The target is the putative ATP synthase subunit epsilon from Fokinia: MRIYISSPHGKIAECTASKVSFASLNGAMEIMDNHENFIAPLVNTNLTVARTDTSDVIAFDVTSGAIKMDNGECLILLELYKTSDSNY

The starting nanobody, numbered sequentially like the target, was: QVQLQESGGGLVQPGGSLRLSCIASGRTDSNYNMGWFRQVPGKERTFVSGIILEDGMPYYVNSVKGRFTISRDRAKNTVYLQMNSLKPEDTAVYYCAAGDDIFEPKYWGQGTQVTVSS

Co-folded model of the target and the binder:
Amino acid sequence: MRIYISSPHGKIAECTASKVSFASLNGAMEIMDNHENFIAPLVNTNLTVARTDTSDVIAFDVTSGAIKMDNGECLILLELYKTSDSNY
Amino acid sequence: QVQLQESGGGLVQPGGSLRLSCIASGRTDSNYNMGWFRQVPGKERTFVSGIILEDGMPYYVNSVKGRFTISRDRAKNTVYLQMNSLKPEDTAVYYCAAGDDIFEPKYWGQGTQVTVSS
């Protein structure tokens, strides 16, 4: 699946991954190619992205953000709720 | 155009520490990432860590998380990689990199050798 990672300040990364893992309020979630469409908040969670274009697993310590699965594309927005970033 | 210059490489024993620095010069029209890649002879460069200069948010390849810390000093246009608890498998040439997508950098430094050996 294609992964798009951004912040309010701009693009962070774009890659291909086999799995995205994070903790939701209902427990750990793993998102793969065949996962249904959804949107969820990221709150104080360790988010990992298992890349397929390399063997790397990339880790983010996310204070706030959102994740969205949209027809095989995974969109990750980080630091959505920082008040200092929304001022200007 | 952005120019990147690394420093701080060297030889250390296992369990030791090094701090890499990368100073950026030039101008960009947008926010972009800076970060570090490493290369072992005969292999491709691999991602180590990245940071957004504007907000300072770091990310890491999982194998270095907890041991390496990336940070920036906006006043000096400098990004640092503090490498602690170094292992022989961390031995590589470390490259500073920059771009709007850190996994596809547009700009590279010259590289600095890090060797972890007894």

Every structure and binding outcome here was predicted, and none was measured.

## Mutant 1

E54Y + D101Y + I102K altered the starting design, the first template. E54, in CDR2, rested against target H9. In CDR3, D101 formed a salt bridge with target K11, touched A13 and hydrogen-bonded to the backbone of the similarly charged E14, while I102 paired backbones with target I12.

In the predictions, these changes appeared to compromise binding severely. No reliable complex emerged. Lost charge pairing or added bulk could have been responsible, but the changes could not be separated.

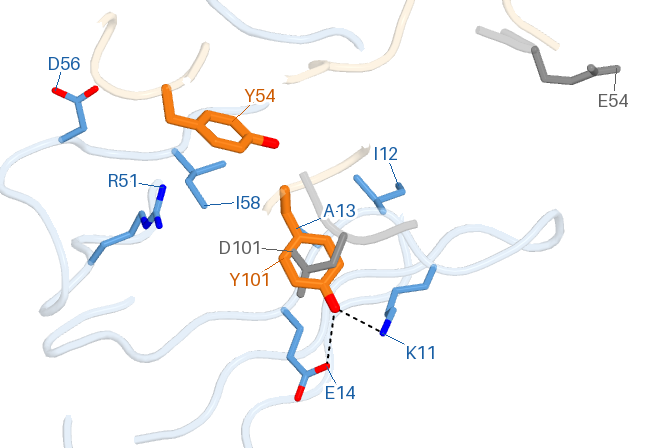
D101Y and E54Y with target K11, I12, A13 and E14, showing old side chains in gray, new ones in orange and target residues in blue. The close-ups each come from a single predicted structure, whose polar contacts are dashed; the text goes by what most predictions agree on, which may be fewer bonds.

## Mutant 2

Next came D55S + D100E + F103W. D55 grazed target S7, H9 and K82, and D100 brushed K11 and I12. F103 lay against target A13, C15, R51 and I58, a largely nonpolar patch.

With these changes, recognition was expected to continue about unaltered, so the template stayed. S55 hydrogen-bonded to target E79, E100 remained peripheral, and W103 additionally reached target I5 and F60. The patch apparently had room for a larger ring, though the extra contact brought no net gain.

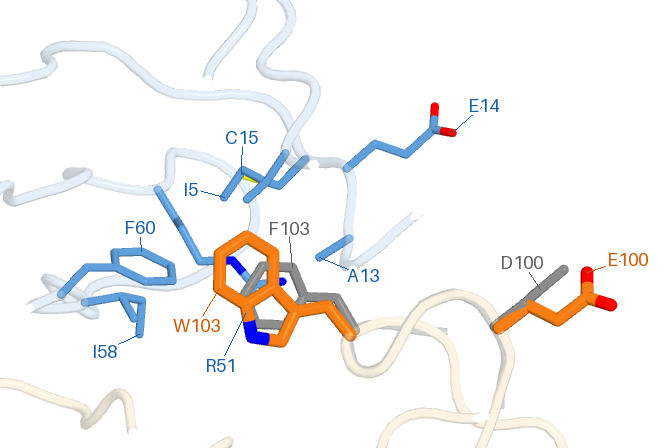
F103W and D100E with target I5, A13, C15, R51, I58 and F60.

## Mutant 3

D55N + Y59L + F103D changed the peripheral D55, the ring of Y59 lying against target I12 and F60, and F103 on its patch.

What this produced was far weaker predicted binding, with no dependable placement. Both aromatic rings had gone, and a carboxylate is costly to bury against nonpolar residues, so either loss may have mattered.

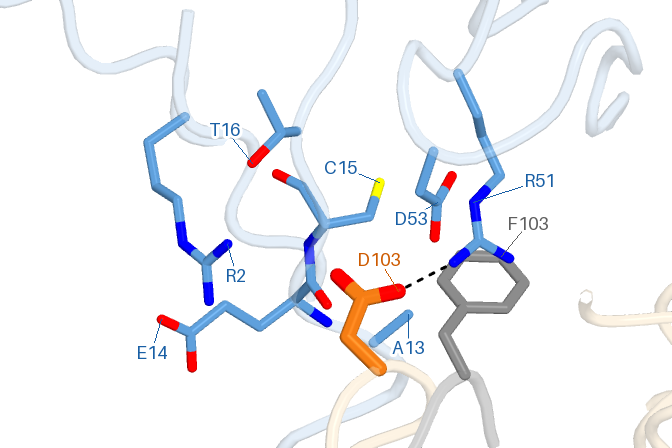
F103D with target A13, E14, C15 and R51.

## Mutant 4

M57I + D101T replaced the methionine touching target L78 and the aspartate paired with target K11.

Predicted binding, given this pair, dropped sharply, and the nanobody could not be placed with confidence. Threonine cannot form a salt bridge, which may have mattered in this template, but there were no new contacts to check that against.

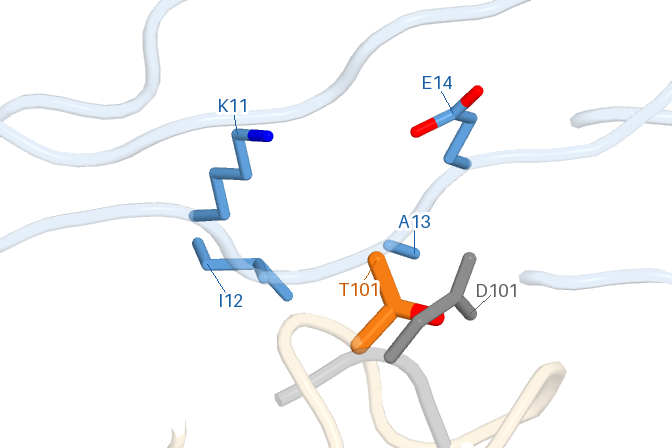
D101T with target K11, I12, A13 and E14.

## Mutant 5

Y32L + D55S + M57I combined a CDR1 residue that had no steady target contact with the marginal D55 and with M57, which touched target L78.

Predicted affinity improved, and this mutant became the template. I57 lay against target E79, while L32 and S55 made no lasting contact. Removing an acid near target E79 might have helped, but the contacts did not clearly explain the gain. M57I, shared with mutant 4, was evidently not harmful in every setting.

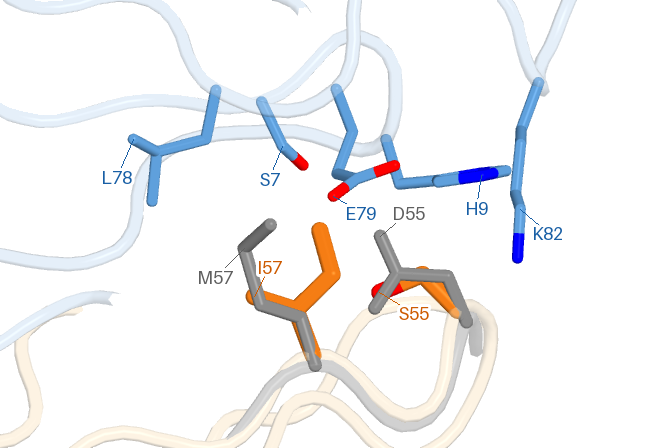
M57I and D55S with target S7, H9, L78, E79 and K82.

## Mutant 6

E54D + Y59T + D101S trimmed the side chains meeting target H9, target I12 and F60, and target K11 and A13, respectively.

The modelled consequence was that binding worsened greatly. D54 only skimmed H9, T59 kept F60 but lost I12, and S101 made glancing contacts with target I12, A13 and E14. Binder N33 also lost its side-chain contact with target I12. The smaller residues probably left the interface underfilled.

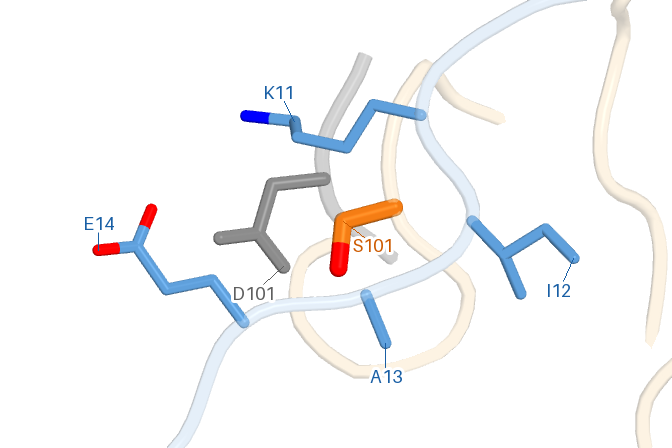
D101S with target K11, I12, A13 and E14.

## Mutant 7

N33D + Y59D + F103L began in CDR1, where N33 hydrogen-bonded to the backbone of target K11 and touched I12. Y59 covered target I12 and F60, and F103 occupied the patch around target C15.

The combination appeared to compromise predicted binding badly, leaving no trustworthy complex. Aspartate lacks asparagine's side-chain hydrogen-bond donor, and placing two acids beside the nonpolar target I12 was plausibly unfavorable.

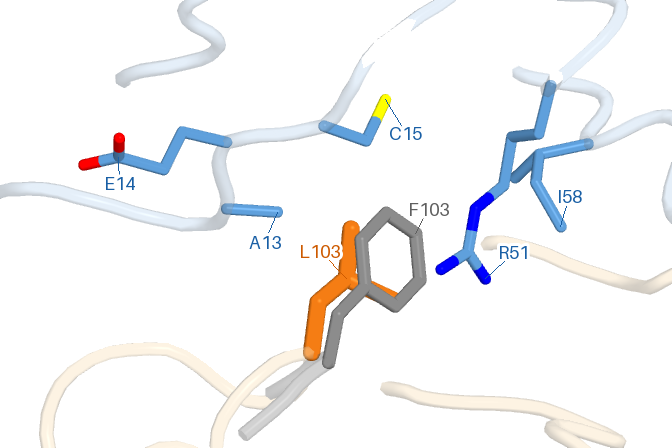
F103L, laid onto the template's pose, with target A13, E14, C15, R51 and I58.

## Mutant 8

N33Y + Y59L + D100Q again changed N33 and Y59, which both touched target I12, along with D100 at the fringe of target K11 and I12.

Recognition was expected to deteriorate greatly. Y33 still touched I12 and hydrogen-bonded to the backbone of target K11 and I12, and Q100 stayed marginal. L59 met target I58 and F60 but left I12, while binder D101 lost its snug fit against K11. Those losses may have outweighed the new contacts.

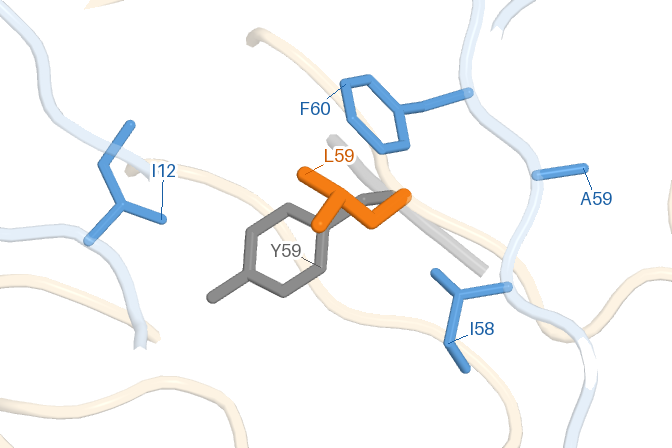
Y59L with target I12, I58, A59 and F60.

## Mutant 9

I52E + I57V changed two CDR2 isoleucines. I52 rested on target I12, and I57 on target E79.

What these changes produced was tighter predicted binding, and both entered the template. E52 kept the I12 contact and added a hydrogen bond to target S7, while V57 touched target L78 and E79. Glutamate can lay its carbon stem against a nonpolar neighbor while its tip reaches a hydroxyl. That is a plausible source of the gain, although neither change was tested alone.

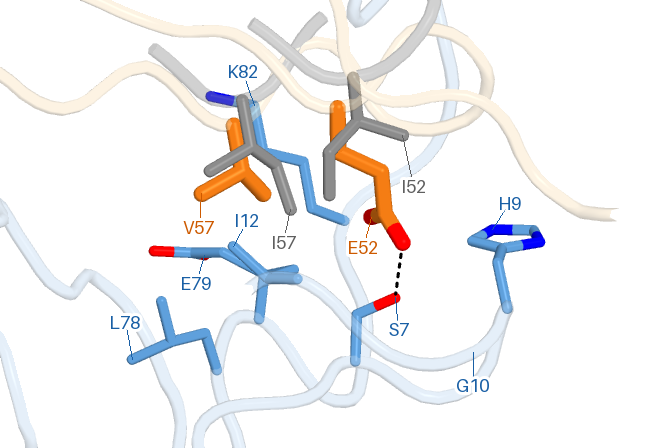
I52E and I57V with target S7, I12, L78 and E79.

## Mutant 10

In N31M + V57I + D101T, the outgoing N31 touched target H9, and V57 touched target L78 and E79. D101 paired with target K11 and touched A13, but sat near the acidic E14.

Predicted binding, given these changes, rose, making this the template. M31 had no steady contact, I57 kept the same partners, and T101 nestled against target K11, I12 and A13. Trading the salt bridge for a closer fit without repulsion from E14 may have helped. Yet I57 and T101 had fared badly together in mutant 4, so any benefit seemed to depend on the surrounding sequence.

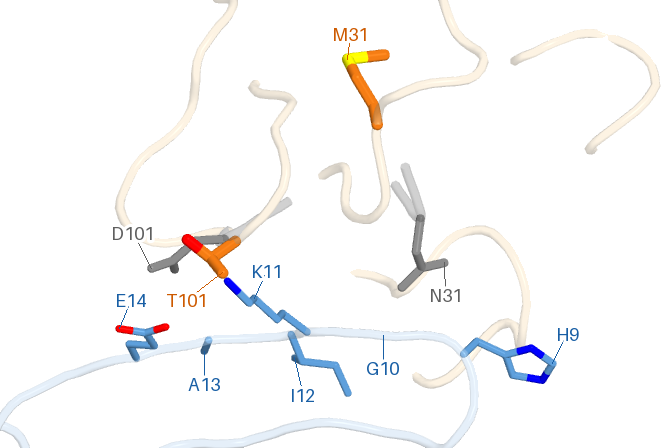
D101T and N31M with target H9, K11, I12, A13 and E14.

## Mutant 11

P58D + F103L replaced a proline that just brushed target F60 and the ring lying on target A13, C15, R51 and I58.

Predicted affinity was essentially unaltered, and the template was kept. D58 made no steady contact, and L103 retained all of phenylalanine's partners. Together with mutant 2, this suggested that the patch needed a sizeable hydrophobic side chain, aromatic or not.

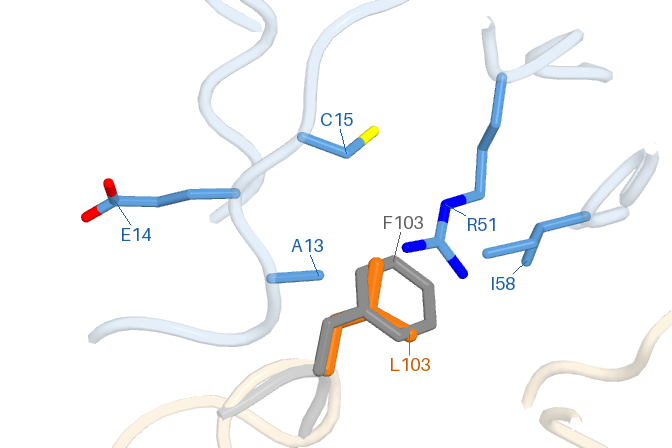
F103L with target A13, E14, C15, R51 and I58.

## Mutant 12

N33Y + I57V + F103L changed the hydrogen-bond partner of target K11's backbone, the residue against target L78 and E79, and F103 on its patch.

The computed consequence was much worse binding, without a credible docked structure. V57 and L103 had each been tolerated before, so suspicion fell on the bulky Y33, also present in mutant 8.

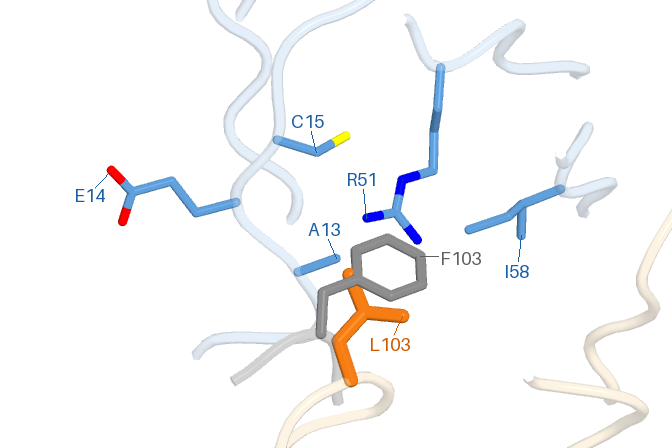
F103L with target A13, E14, C15, R51 and I58.

## Mutant 13

E54R + S55D + D100L changed E54, against target H9, and two residues in light contact, S55 with H9 and D100 with target K11.

In the model, these changes appeared to compromise binding heavily. The nanobody sat differently, and none of the new residues held a target contact. Reversing the charge beside H9 may have disturbed the original fit, though the other changes could have contributed.

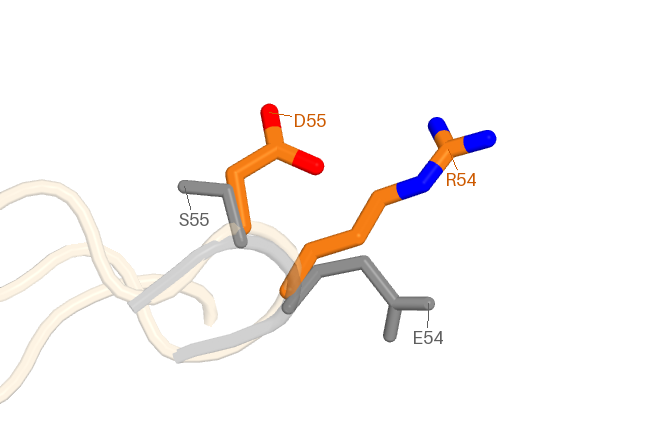
S55D and E54R, with the old binder laid onto the new pose and no target residue close enough to draw.

## Mutant 14

S55G + Y59W + T101S altered S55 at the edge of target H9, Y59 on target I12 and F60, and T101 along target K11, I12 and A13.

Recognition was expected to deteriorate markedly. G55 still skimmed H9, and W59 kept tyrosine's partners. S101 gave up threonine's close fit for a hydrogen bond to target E14's backbone. Binder N33 gained a hydrogen bond to target I12's backbone, and binder E52 reached H9. Losing threonine's methyl group may have hurt, but the contacts poorly explained so large a fall.

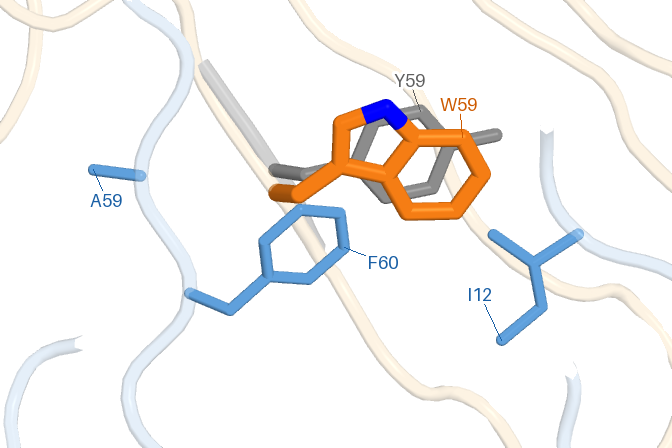
Y59W with target I12, A59 and F60.

## Mutant 15

E52A + E54Q neutralized both CDR2 glutamates. E52 hydrogen-bonded to target S7 and touched I12, and E54 lay against target H9.

What this produced was far weaker predicted binding and no reliable placement. Alanine could neither bond to S7 nor cover much of I12. Glutamine kept the size of E54, so any harm there probably came from changing its charged tip.

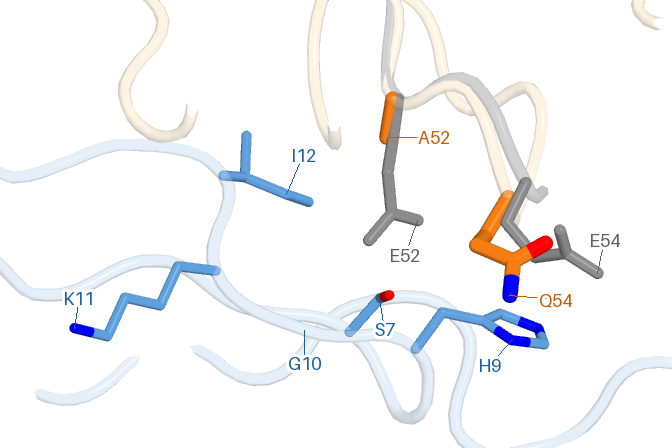
E52A and E54Q, laid onto the template's pose, with target S7, H9 and I12.

## Mutant 16

Y59K + D100R + I102Y changed the ring on target I12 and F60, the acid grazing target K11, and the residue pairing backbones with target I12.

Predicted binding, given these changes, dropped steeply, and no convincing complex formed. K59 would bring charge to a nonpolar surface, R100 could repel K11, and Y102 might crowd the backbone pairing.

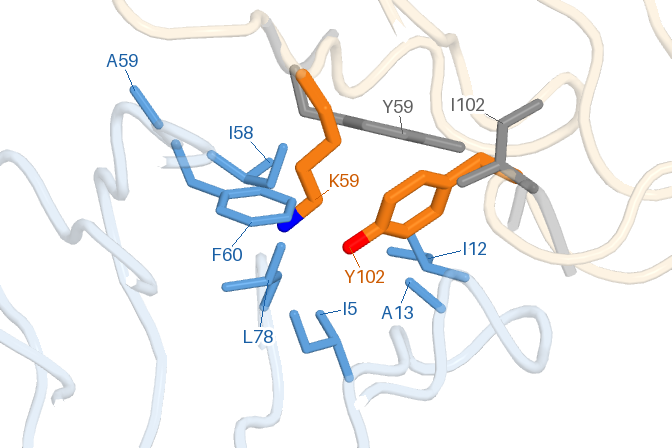
Y59K and I102Y, laid onto the template's pose, with target I5, I12, I58 and F60.

## Mutant 17

D100Q + T101V + F103D lay entirely in CDR3. D100 brushed target K11, T101 fitted against target K11, I12 and A13, and F103 covered target A13, C15, R51 and I58.

Predicted affinity was severely compromised. Q100 and V101 preserved the earlier contacts. D103 touched target A13 and E14 and hydrogen-bonded to E14's backbone, but lost C15, R51 and I58. Vacating that patch was the likeliest cause, consistent with mutant 3.

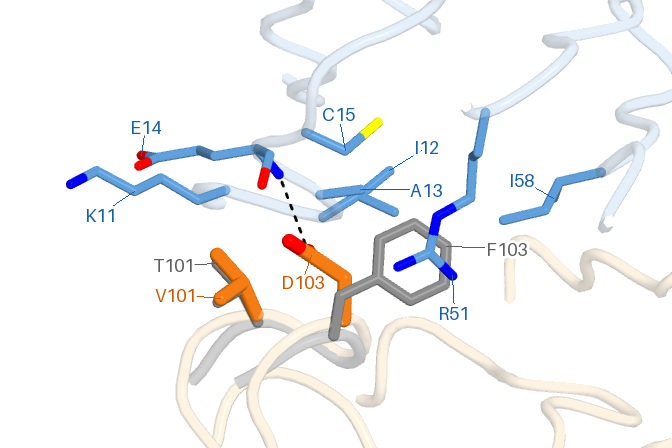
F103D and T101V with target K11, I12, A13, E14, C15, R51 and I58.

## Mutant 18

E52D + S55N + Y59D changed E52, which spanned target S7 and I12, S55 beside target H9, and Y59 on target I12 and F60.

The modelled consequence was far worse binding, with no dependable pose. The shorter D52 may have struggled to reach S7, and D59 again offered a charge to a nonpolar surface.

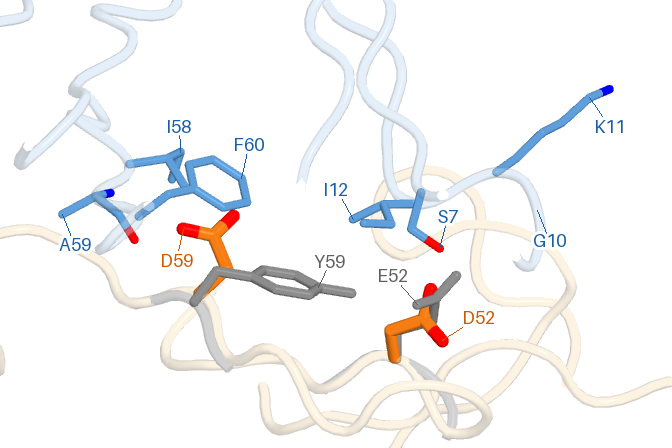
Y59D and E52D, laid onto the template's pose, with target S7, I12, I58 and F60.

## What this target favors

The best design was mutant 10, with a confidently modelled interface and far better predicted binding than the start. It carried N31M + Y32L + I52E + D55S + M57I + D101T: QVQLQESGGGLVQPGGSLRLSCIASGRTDSMLNMGWFRQVPGKERTFVSGIELESGIPYYVNSVKGRFTISRDRAKNTVYLQMNSLKPEDTAVYYCAAGDTIFEPKYWGQGTQVTVSS

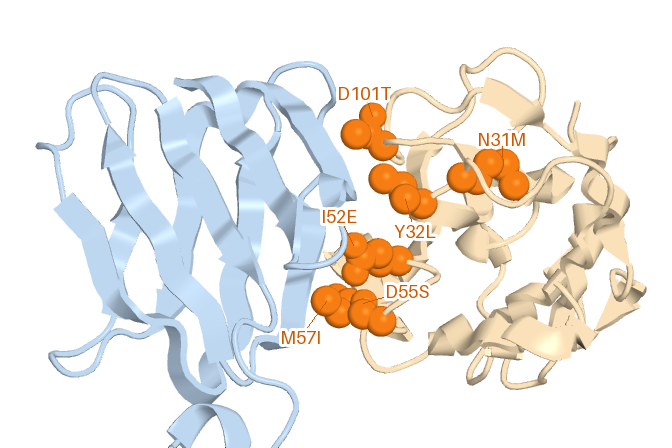
The final complex, with the target pale blue, the binder pale orange and side chains that differ from the start as orange spheres.

The predictions favor a binder that closely surrounds target I12. N33 hydrogen-bonded to the neighboring K11 backbone, I102 paired with the backbone of I12, and Y59 covered target I12 and F60. Glutamate suited position 52, where it also reached target S7, and position 54, beside target H9. Threonine suited 101 in the later template, and isoleucine or valine fitted 57, against target L78 and E79. Position 103 called for a large hydrophobic residue, preferably phenylalanine, with tryptophan or leucine tolerated in some settings.

The framework, never varied, held the target too. Binder Y60 and N62 paired backbones with target A59 and V57, binder F47 and V61 touched target I58 and D56, and binder K65 formed a salt bridge with target D61.

The predictions argue against acids at 59 or 103, alanine or aspartate at 52, and serine at 101. Every mutant that replaced N33, E54, Y59 or I102 also fared far worse. Because changes always came in groups, these preferences are inferences and may shift with the surrounding sequence.